Mutational analysis of a minibinder designed against a MerR transcriptional regulator

The starting design was a 93-residue helical minibinder, modelled against the helical surface of a DNA-binding MerR transcriptional regulator from Actinomycetes. All structures and binding effects described here were computed and await experimental confirmation.

Target: MTDRHERTITIGELAARTGLSVRAVRYYEQHGLLPAVRTSAGHRRFDPEAAETVRRIRLFLDAGLPLAIVARVLPCFEGGDRLASCVADYLDEHMDSLARRMEELDEQRGTLQRLQELVVA

Starting design: PSEALAAVEAAVEARDGDEDDEDEDPADRAMFLRNVTNNSRYFSEHGDSEENIRSFFRGEPAVPSKETLRLAGEILARDFPGLLPIFAEVLAE

Predicted structure:
């Protein structure tokens, strides 16, 4: 009995544990975010800890980080919810991007409000 | 439509389409399109090598349907037109 098969989970099990579809798990695996090994029959097998990796991926994606950056910063997690300093510049850059976008949206909203004031009967 | 958007449509039409919109979970479509938007914004703001941009766009066919790929093309044409030709080239591979 091989240790790998007893300690790994299928794509369906990972999807069920994480609330993702199988397609979403494939998508993350194909982008290098979730390592998988193949059985002799060619099926994907994942470490049981992949469910925690999915939680971490979702944390970054919920913040709006691009997949290209998420792949680079996932190794910066140090046990639990701690983040090493290697991610700091990426987070600072993203915060600046969010701030610029918030300002642009607020300006658009202000312009729309002024236009609404011109529409009077 | 732009020359690049027409190239996207032609490339999408030529792909094997086992996963049309009827088979695609709406949550998966939303996830894919959000990632296209977020990564394209990053590429536009910070620049990146063309290889990295292409690698991102080489999403596996198993996730996005042809309809979702067309929607991605429309987002790029509207909001990130400089990336649209790269997307078209990747789809044609």
């Amino acid at each position: 009995m091989t240790d790998r098969h007893e300690r790994t989970i299928t794509i369906g099990e990972l999807a069920a544990r994480t609330g993702l579809s199988v397609r979403a798990v494939r998508y993350y695996e194909q982008h290098g975010l979730l390592p998988a090994v193949r059985t002799s029959a060619g099926h994907r097998r994942f470490d049981p800890e992949a469910a925690e990796t999915v939680r971490r991926i979702r944390l970054f994606l919920d913040a709006g980080l691009p997949l290209a950056i998420v792949a680079r910063v996932l190794p910066c997690f140090e046990g639990g919810d701690r983040l090493a300093s290697c991610v700091a510049d990426y987070l600072d850059e993203h915060m600046d991007s969010l701030a610029r976008r918030m300002e642009e949206l607020d300006e658009q909203r202000g312009t729309l409000q002024r236009l609404q004031e011109l529409v009077v009967a | 439509p732009s020359e690049a958007l027409a190239a996207v449509e032609a490339a999408v039409e030529a792909r094997d389409g086992d996963e049309d919109d009827e088979d695609e979970d709406p949550a998966d479509r939303a996830m894919f399109l959000r990632n296209v938007t977020n990564n394209s914004r990053y590429f536009s703001e910070h620049g990146d090598s063309e290889e990295n941009i292409r690698s991102f766009f080489r999403g596996e066919p198993a996730v996005p349907s042809k309809e979702t790929l067309r929607l991605a093309g429309e987002i790029l044409a509207r909001d990130f037109p400089g990336l649209l030709p790269i997307f078209a080239e990747v789809l044609a591979e």

Binder helix 3 supplied most of the interface. Its M31, F32 and N35 lay against target Y27, while N39, Y42 and F43 covered the target segment from P66 to I69. From binder helix 4, F56 rested on target H31 and L67, and the backbone of V63 hydrogen-bonded to target R23. Salt bridges joined binder E19, E45 and D48 to target R23, R100 and R72, respectively. Each step mutated the best design so far, called the incumbent, and was compared with it. Mutations always refer to the binder.

Step 1. M31->I/N39->Y was computed to be unfavorable, and the starting design was kept. Binder M31 had packed against target A24, Y27 and Y28, and binder N39 had hydrogen-bonded to the backbone of target L67 and A68. The variant could not be placed reliably. A bulky tyrosine may not fit so close to the target backbone, although the stiffer, branched isoleucine could also have been responsible.

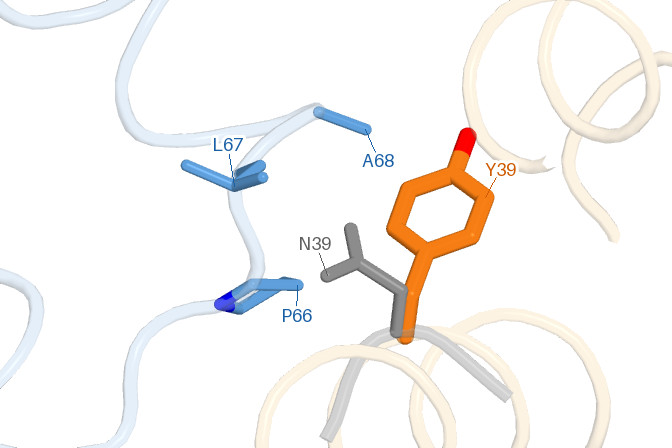
N39->Y near target P66, L67 and A68, with the old side chain in gray, the new one in orange and target residues in blue. In every panel, a dashed line is a polar contact in that particular model; some don't hold up in repeat predictions, and the text doesn't count them.

Step 2. R41->P/F56->A was predicted to weaken binding and was discarded. Binder R41 had leaned on target R101 despite their like charges, and binder F56 had covered target H31 and L67. No dependable binding mode emerged. Proline tends to disrupt a helix and alanine cannot fill the space of a phenyl ring, so either mutation was a plausible cause.

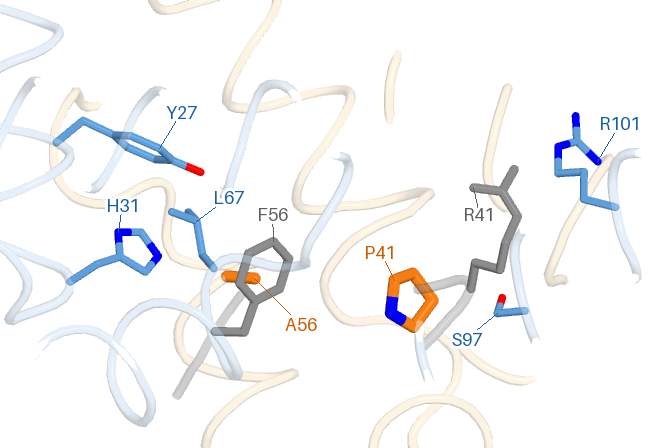
R41->P/F56->A with target Y27, H31, L67, S97 and R101.

Step 3. With Y42->F/V63->Q, the modelled interface deteriorated, leaving the incumbent unchanged. Binder Y42 had rested on target P66 and I69, and binder V63 had bonded to target R23 through its backbone. Phenylalanine keeps the ring but lacks the hydroxyl, while glutamine makes a nonpolar position polar. The variant's placement was too uncertain to show which mattered.

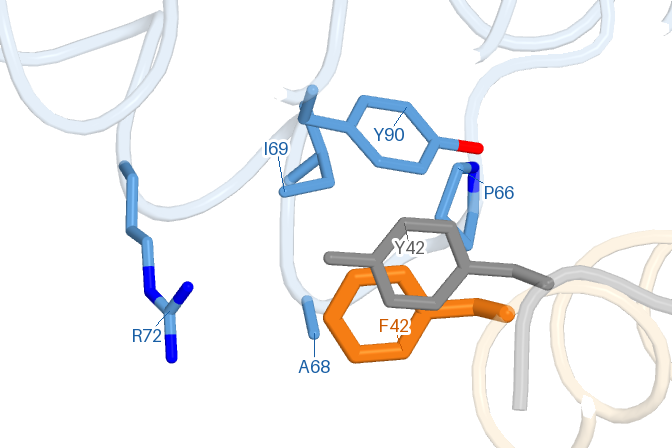
Y42->F beside target P66, A68, I69, R72 and Y90.

Step 4. N35->R/N38->G/E60->S/A62->F made the design less likely to bind, by the model, and was not kept. Binder N35 had sat against target Y27 and L67, and binder N38 against target G64, whereas positions 60 and 62 had little or no contact. No convincing complex was obtained. Arginine may have crowded the center of the interface, or glycine may have loosened helix 3, but neither was tested alone.

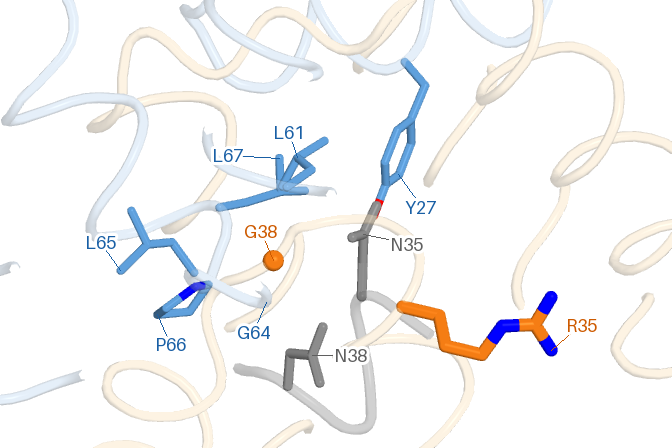
N35->R/N38->G with target Y27, L61, G64, L65, P66 and L67.

Step 5. Y42->W/A62->W was predicted to be deleterious and was rejected. The mutations enlarged the binder ring lying on target P66 and I69, and added another large ring where binder A62 had only grazed target R23 and R26. Crowding at either site was possible, but the model gave no trustworthy arrangement in which to check it.

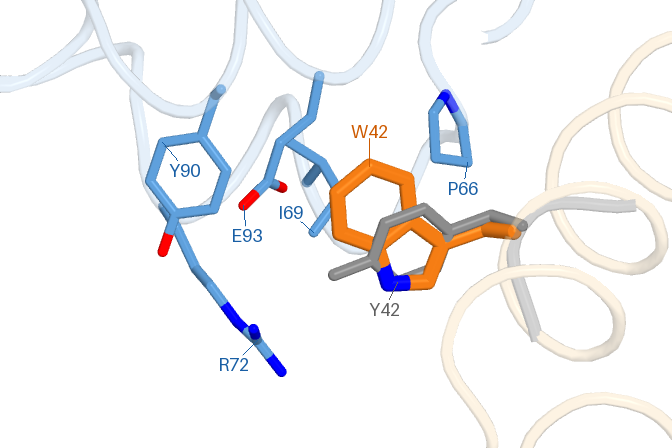
Y42->W among target P66, I69, R72, Y90 and E93.

Step 6. E19->L/N39->M/Y42->R/F43->I was computed to be unfavorable, and the incumbent stood. Leucine could not reproduce the salt bridge from binder E19 to target R23. The other mutations replaced the amide and aromatic rings that had covered target P66 through I69, and introduced a positive charge near target R72. The variant had no well-defined position on the target, and the loss could not be assigned to one change.

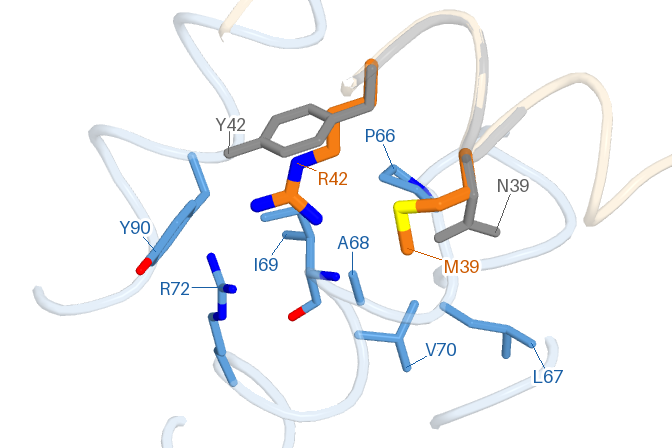
N39->M/Y42->R with target P66, L67, A68, I69, V70, R72 and Y90.

Step 7. F32->L/G59->L was predicted to be neutral and was not adopted. Binder F32 had packed on target Y27, a contact that the smaller leucine did not maintain. Binder L59 brushed target Q30 and H31, where glycine had brushed only H31. The ring at position 32 therefore seemed dispensable in this background, unless the two effects offset each other.

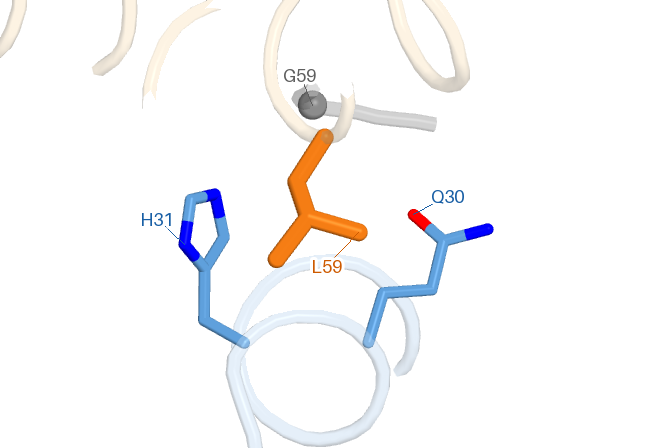
G59->L next to target Q30 and H31.

Step 8. D23->Y/R41->Y/F56->S/V63->S was predicted to weaken binding and was set aside. Binder D23 had made no persistent contact, while binder R41 had lain against target R101 and binder V63 beside target R23. The variant did not dock convincingly. As in step 2, the ring of binder F56 was removed from target H31 and L67, suggesting that this packing mattered, although position 41 changed on both occasions too.

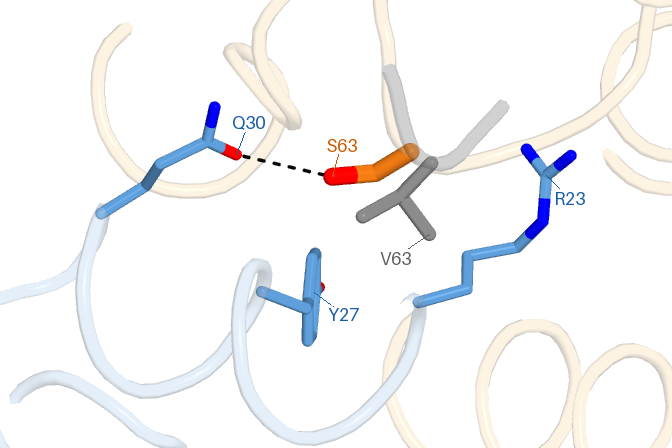
V63->S near target R23, Y27 and Q30.

Step 9. V63->L improved the modelled interface, and the variant became the incumbent. Binder L63 kept the backbone hydrogen bond to target R23 and also packed against target Y27. Nearby, binder E60 gained a hydrogen bond to target H31. Because the mutation was made alone, the gain belonged to it, probably because leucine extends farther than valine and could lay nonpolar surface on the tyrosine ring.

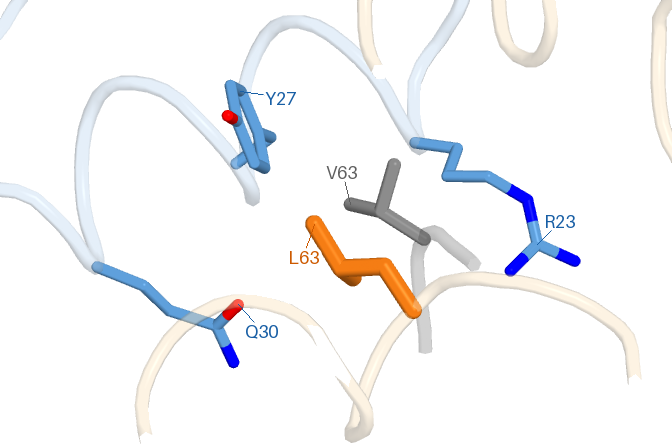
V63->L with target R23, Y27 and Q30.

Step 10. N39->T/E60->D left predicted binding essentially unchanged, so the V63->L design remained the incumbent. Binder T39 did what asparagine had done in that design, packing on target P66 and hydrogen-bonding to the backbone of target L67. The shorter binder D60 gave up the hydrogen bonds that glutamate had made to target Y27 and H31, and rested on target Q30 instead. Those bonds appeared not to be essential.

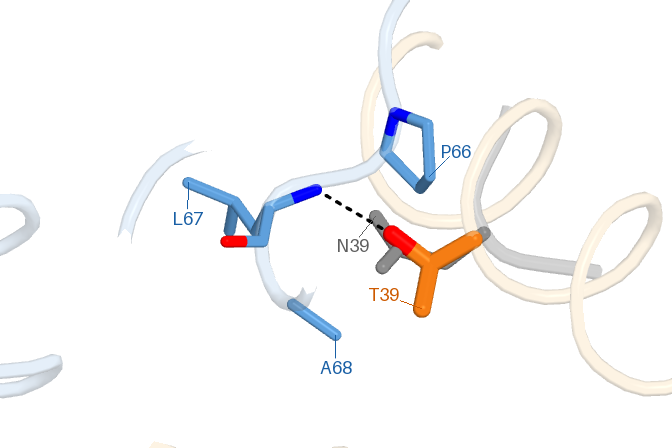
N39->T against target P66, L67 and A68.

Step 11. G17->D/N39->T was computed to be unfavorable and was dropped. Binder G17 lay in a loop without lasting target contact, and binder N39 had engaged target P66 and L67. The variant's position was unresolved, so contacts offered no explanation. Since threonine had been tolerated in step 10, suspicion fell on G17->D, which may have restricted the loop or added repulsion to an already acidic stretch.

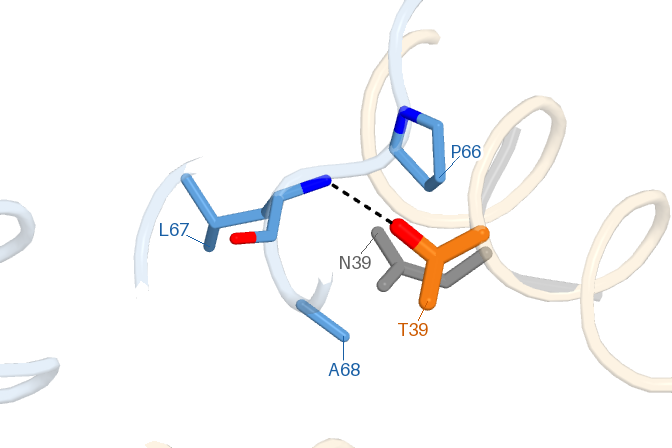
N39->T with target P66, L67 and A68.

Step 12. P64->L was predicted to be neutral, and the incumbent was retained. In the loop after binder helix 4, proline had made no stable contact, and leucine only skimmed target R23. Binder F32 gained packing on target Y27 and binder L63 on target Q30, but these additions brought no computed advantage.

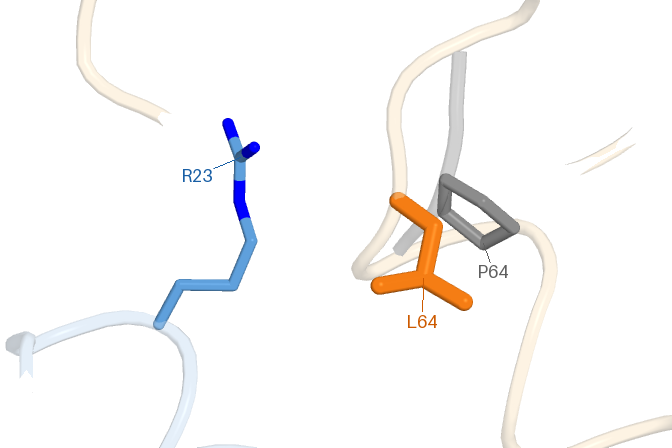
P64->L near target R23.

Step 13. R41->H/E45->A left the design much less likely to bind, by the model, and was rejected. Binder R41 had packed on target R101, and binder E45 had hydrogen-bonded to target S97. Removing the like-charge pairing might have seemed helpful, yet no reliable complex formed in the model. The long arginine may have supplied useful packing, or the glutamate may have been needed beside this basic target helix.

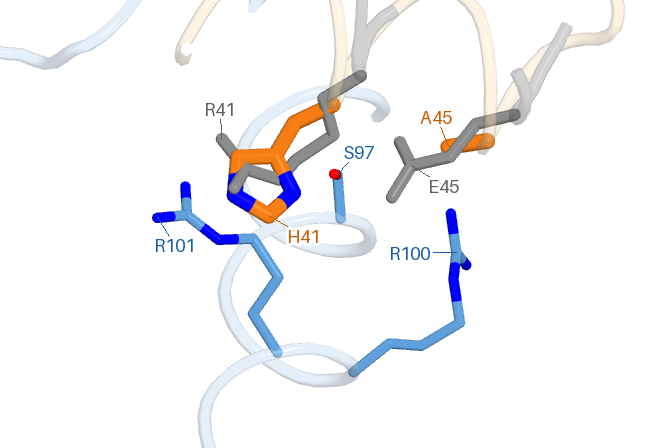
R41->H/E45->A facing target S97, R100 and R101.

Step 14. After M31->V/R41->W/H46->R/E60->M, the modelled interface deteriorated sharply, and the variant was discarded. The mutations shortened binder M31 at target A24, Y27 and Y28 and put a bulky ring beside target R101. They also replaced binder H46, hydrogen-bonded to target E93, and binder E60, bonded to target Y27 and H31. Arginine could in principle pair with target E93, but the placement was too doubtful to judge any single change.

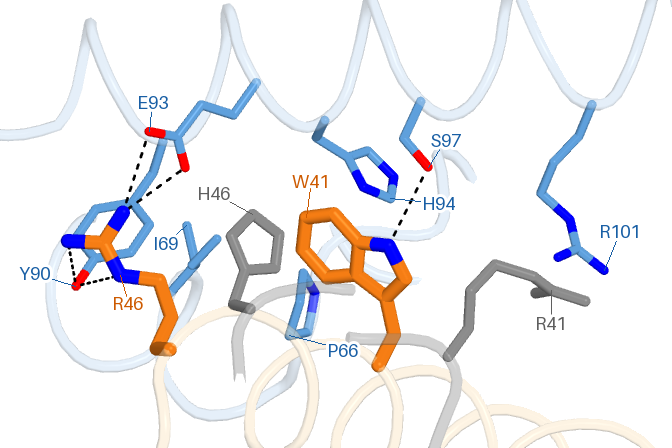
R41->W/H46->R with target P66, I69, Y90, E93, H94, S97 and R101.

Step 15. M31->A/N35->H was predicted to be strongly deleterious and was not carried forward. Binder M31 had spanned target A24, Y27 and Y28, while binder N35 had hydrogen-bonded to target Y27 and touched target L67. The model found no credible fit. Alanine probably left a gap, and histidine may have been too large or misoriented for the asparagine site.

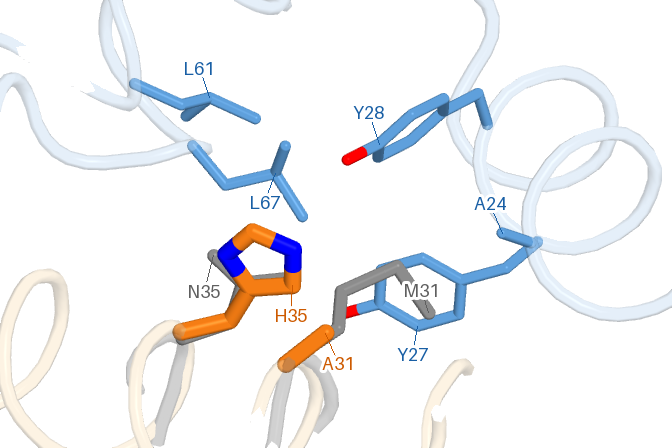
N35->H/M31->A around target A24, Y27, Y28, L61 and L67.

Step 16. D23->Q/D28->V/G59->F/E60->G was computed to be highly unfavorable, and the incumbent stayed. Binder D23 and G59 had made only glancing contacts, but binder D28 had hydrogen-bonded to target S21 and lain against target R23. Valine can supply neither that bond nor a complementary charge. Glycine at position 60 also removed the side chain serving target Y27 and H31. Without a secure placement, these explanations remained conjectural.

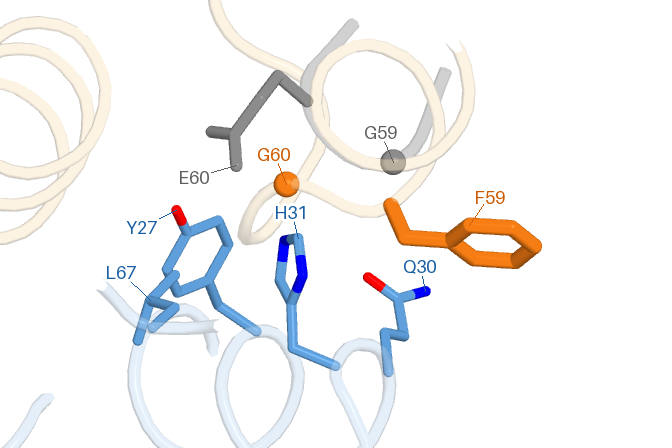
G59->F/E60->G near target Y27, Q30, H31 and L67.

Step 17. V36->F/N39->T/E60->D/P64->L was predicted to strengthen binding, and all four mutations entered the incumbent. Binder T39 preserved the contacts with target P66 and L67, and binder D60 hydrogen-bonded to target H31. Positions 36 and 64 had no sustained target contact before or after. Elsewhere, binder F32 gained packing on target R23 and Y27, and binder N35 gained packing on target L61 while losing its bond to target Y27. The last three mutations had been neutral in steps 10 and 12, so V36->F may have helped by adjusting helix 3, although an effect of the combination was also possible.

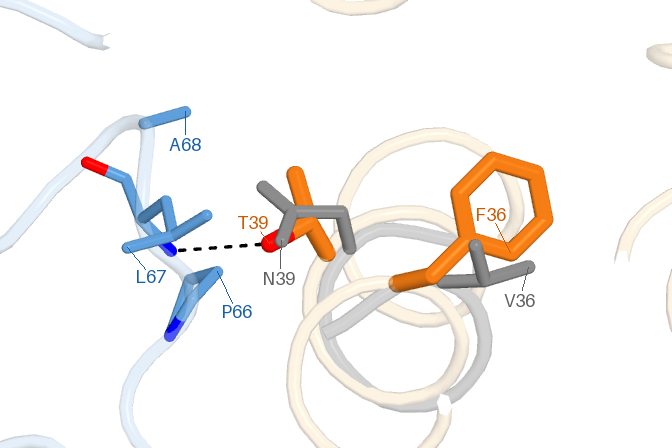
N39->T/V36->F with target P66, L67 and A68.

Step 18. A7->V had no appreciable effect on predicted binding and was not retained. The position lay in binder helix 1, where neither alanine nor the larger valine made steady contact with the target, consistent with the neutral result.

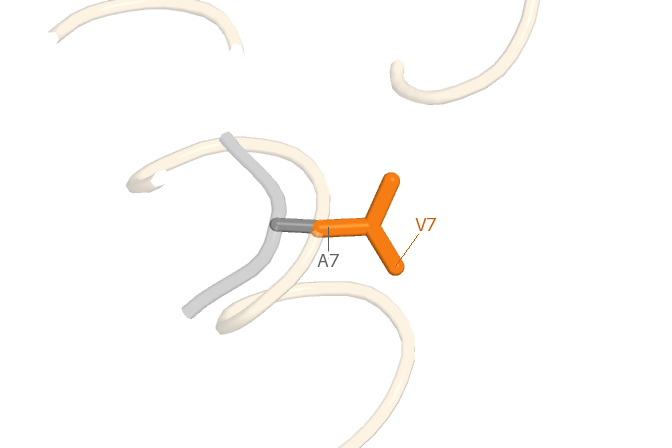
A7->V, with no target residue close enough to be drawn.

Step 19. With P61->V/E67->T, the modelled interface improved greatly, and the variant replaced the incumbent. Neither position, in binder helices 4 and 5 respectively, held a target contact before or after, so the effect appeared indirect. Binder E24 gained a salt bridge to target R23, binder N35 recovered its hydrogen bond to target Y27, and binder A62 took over from L63 in packing on target Q30. Replacing proline may have let helix 4 settle differently, but the two mutations were not separated.

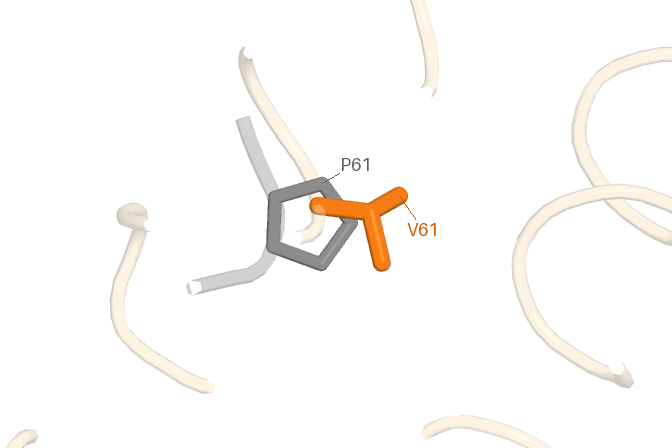
P61->V, with no target residue near enough to be shown.

The best design overall came from step 19 and carried V36->F/N39->T/E60->D/P61->V/V63->L/P64->L/E67->T. It was computed to be far more favorable than the starting design, with a confidently modelled interface in which binder L64 now also touched target Y27.

Final design: PSEALAAVEAAVEARDGDEDDEDEDPADRAMFLRNFTNTSRYFSEHGDSEENIRSFFRGDVALLSKTTLRLAGEILARDFPGLLPIFAEVLAE

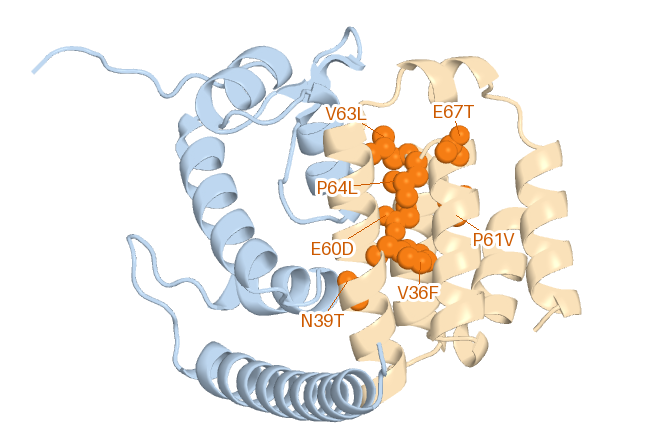
The whole final complex, with the target in pale blue, the binder in pale orange and side chains that differ from the start as orange spheres.

The predictions favored a binder that surrounded target Y27 with nonpolar side chains, namely M31, F32, L63 and L64, and offered it a hydrogen bond from N35. Leucine at binder position 63 was the only individually demonstrated gain. Along target P66 to I69, they favored a compact polar residue at binder position 39, asparagine or threonine, bonding to the target backbone, with aromatic Y42 and F43 alongside and F56 covering target H31 and L67. At the edges, the best design paired acidic binder E24 and D48 with target R23 and R72, and used binder D28, H46 and D60 to hydrogen-bond to target S21, E93 and H31.

The predictions disfavored variants that shortened or branched binder M31, enlarged N35 or N39, removed the ring of F56, made position 63 polar, or replaced Y42 or R41, even though R41 faced a like charge. These cautions all came from combined mutations and remain provisional for any one position. Finally, both later gains included mutations with no direct target contact, suggesting that the model also favored tuning the residues that support helices 3 and 4.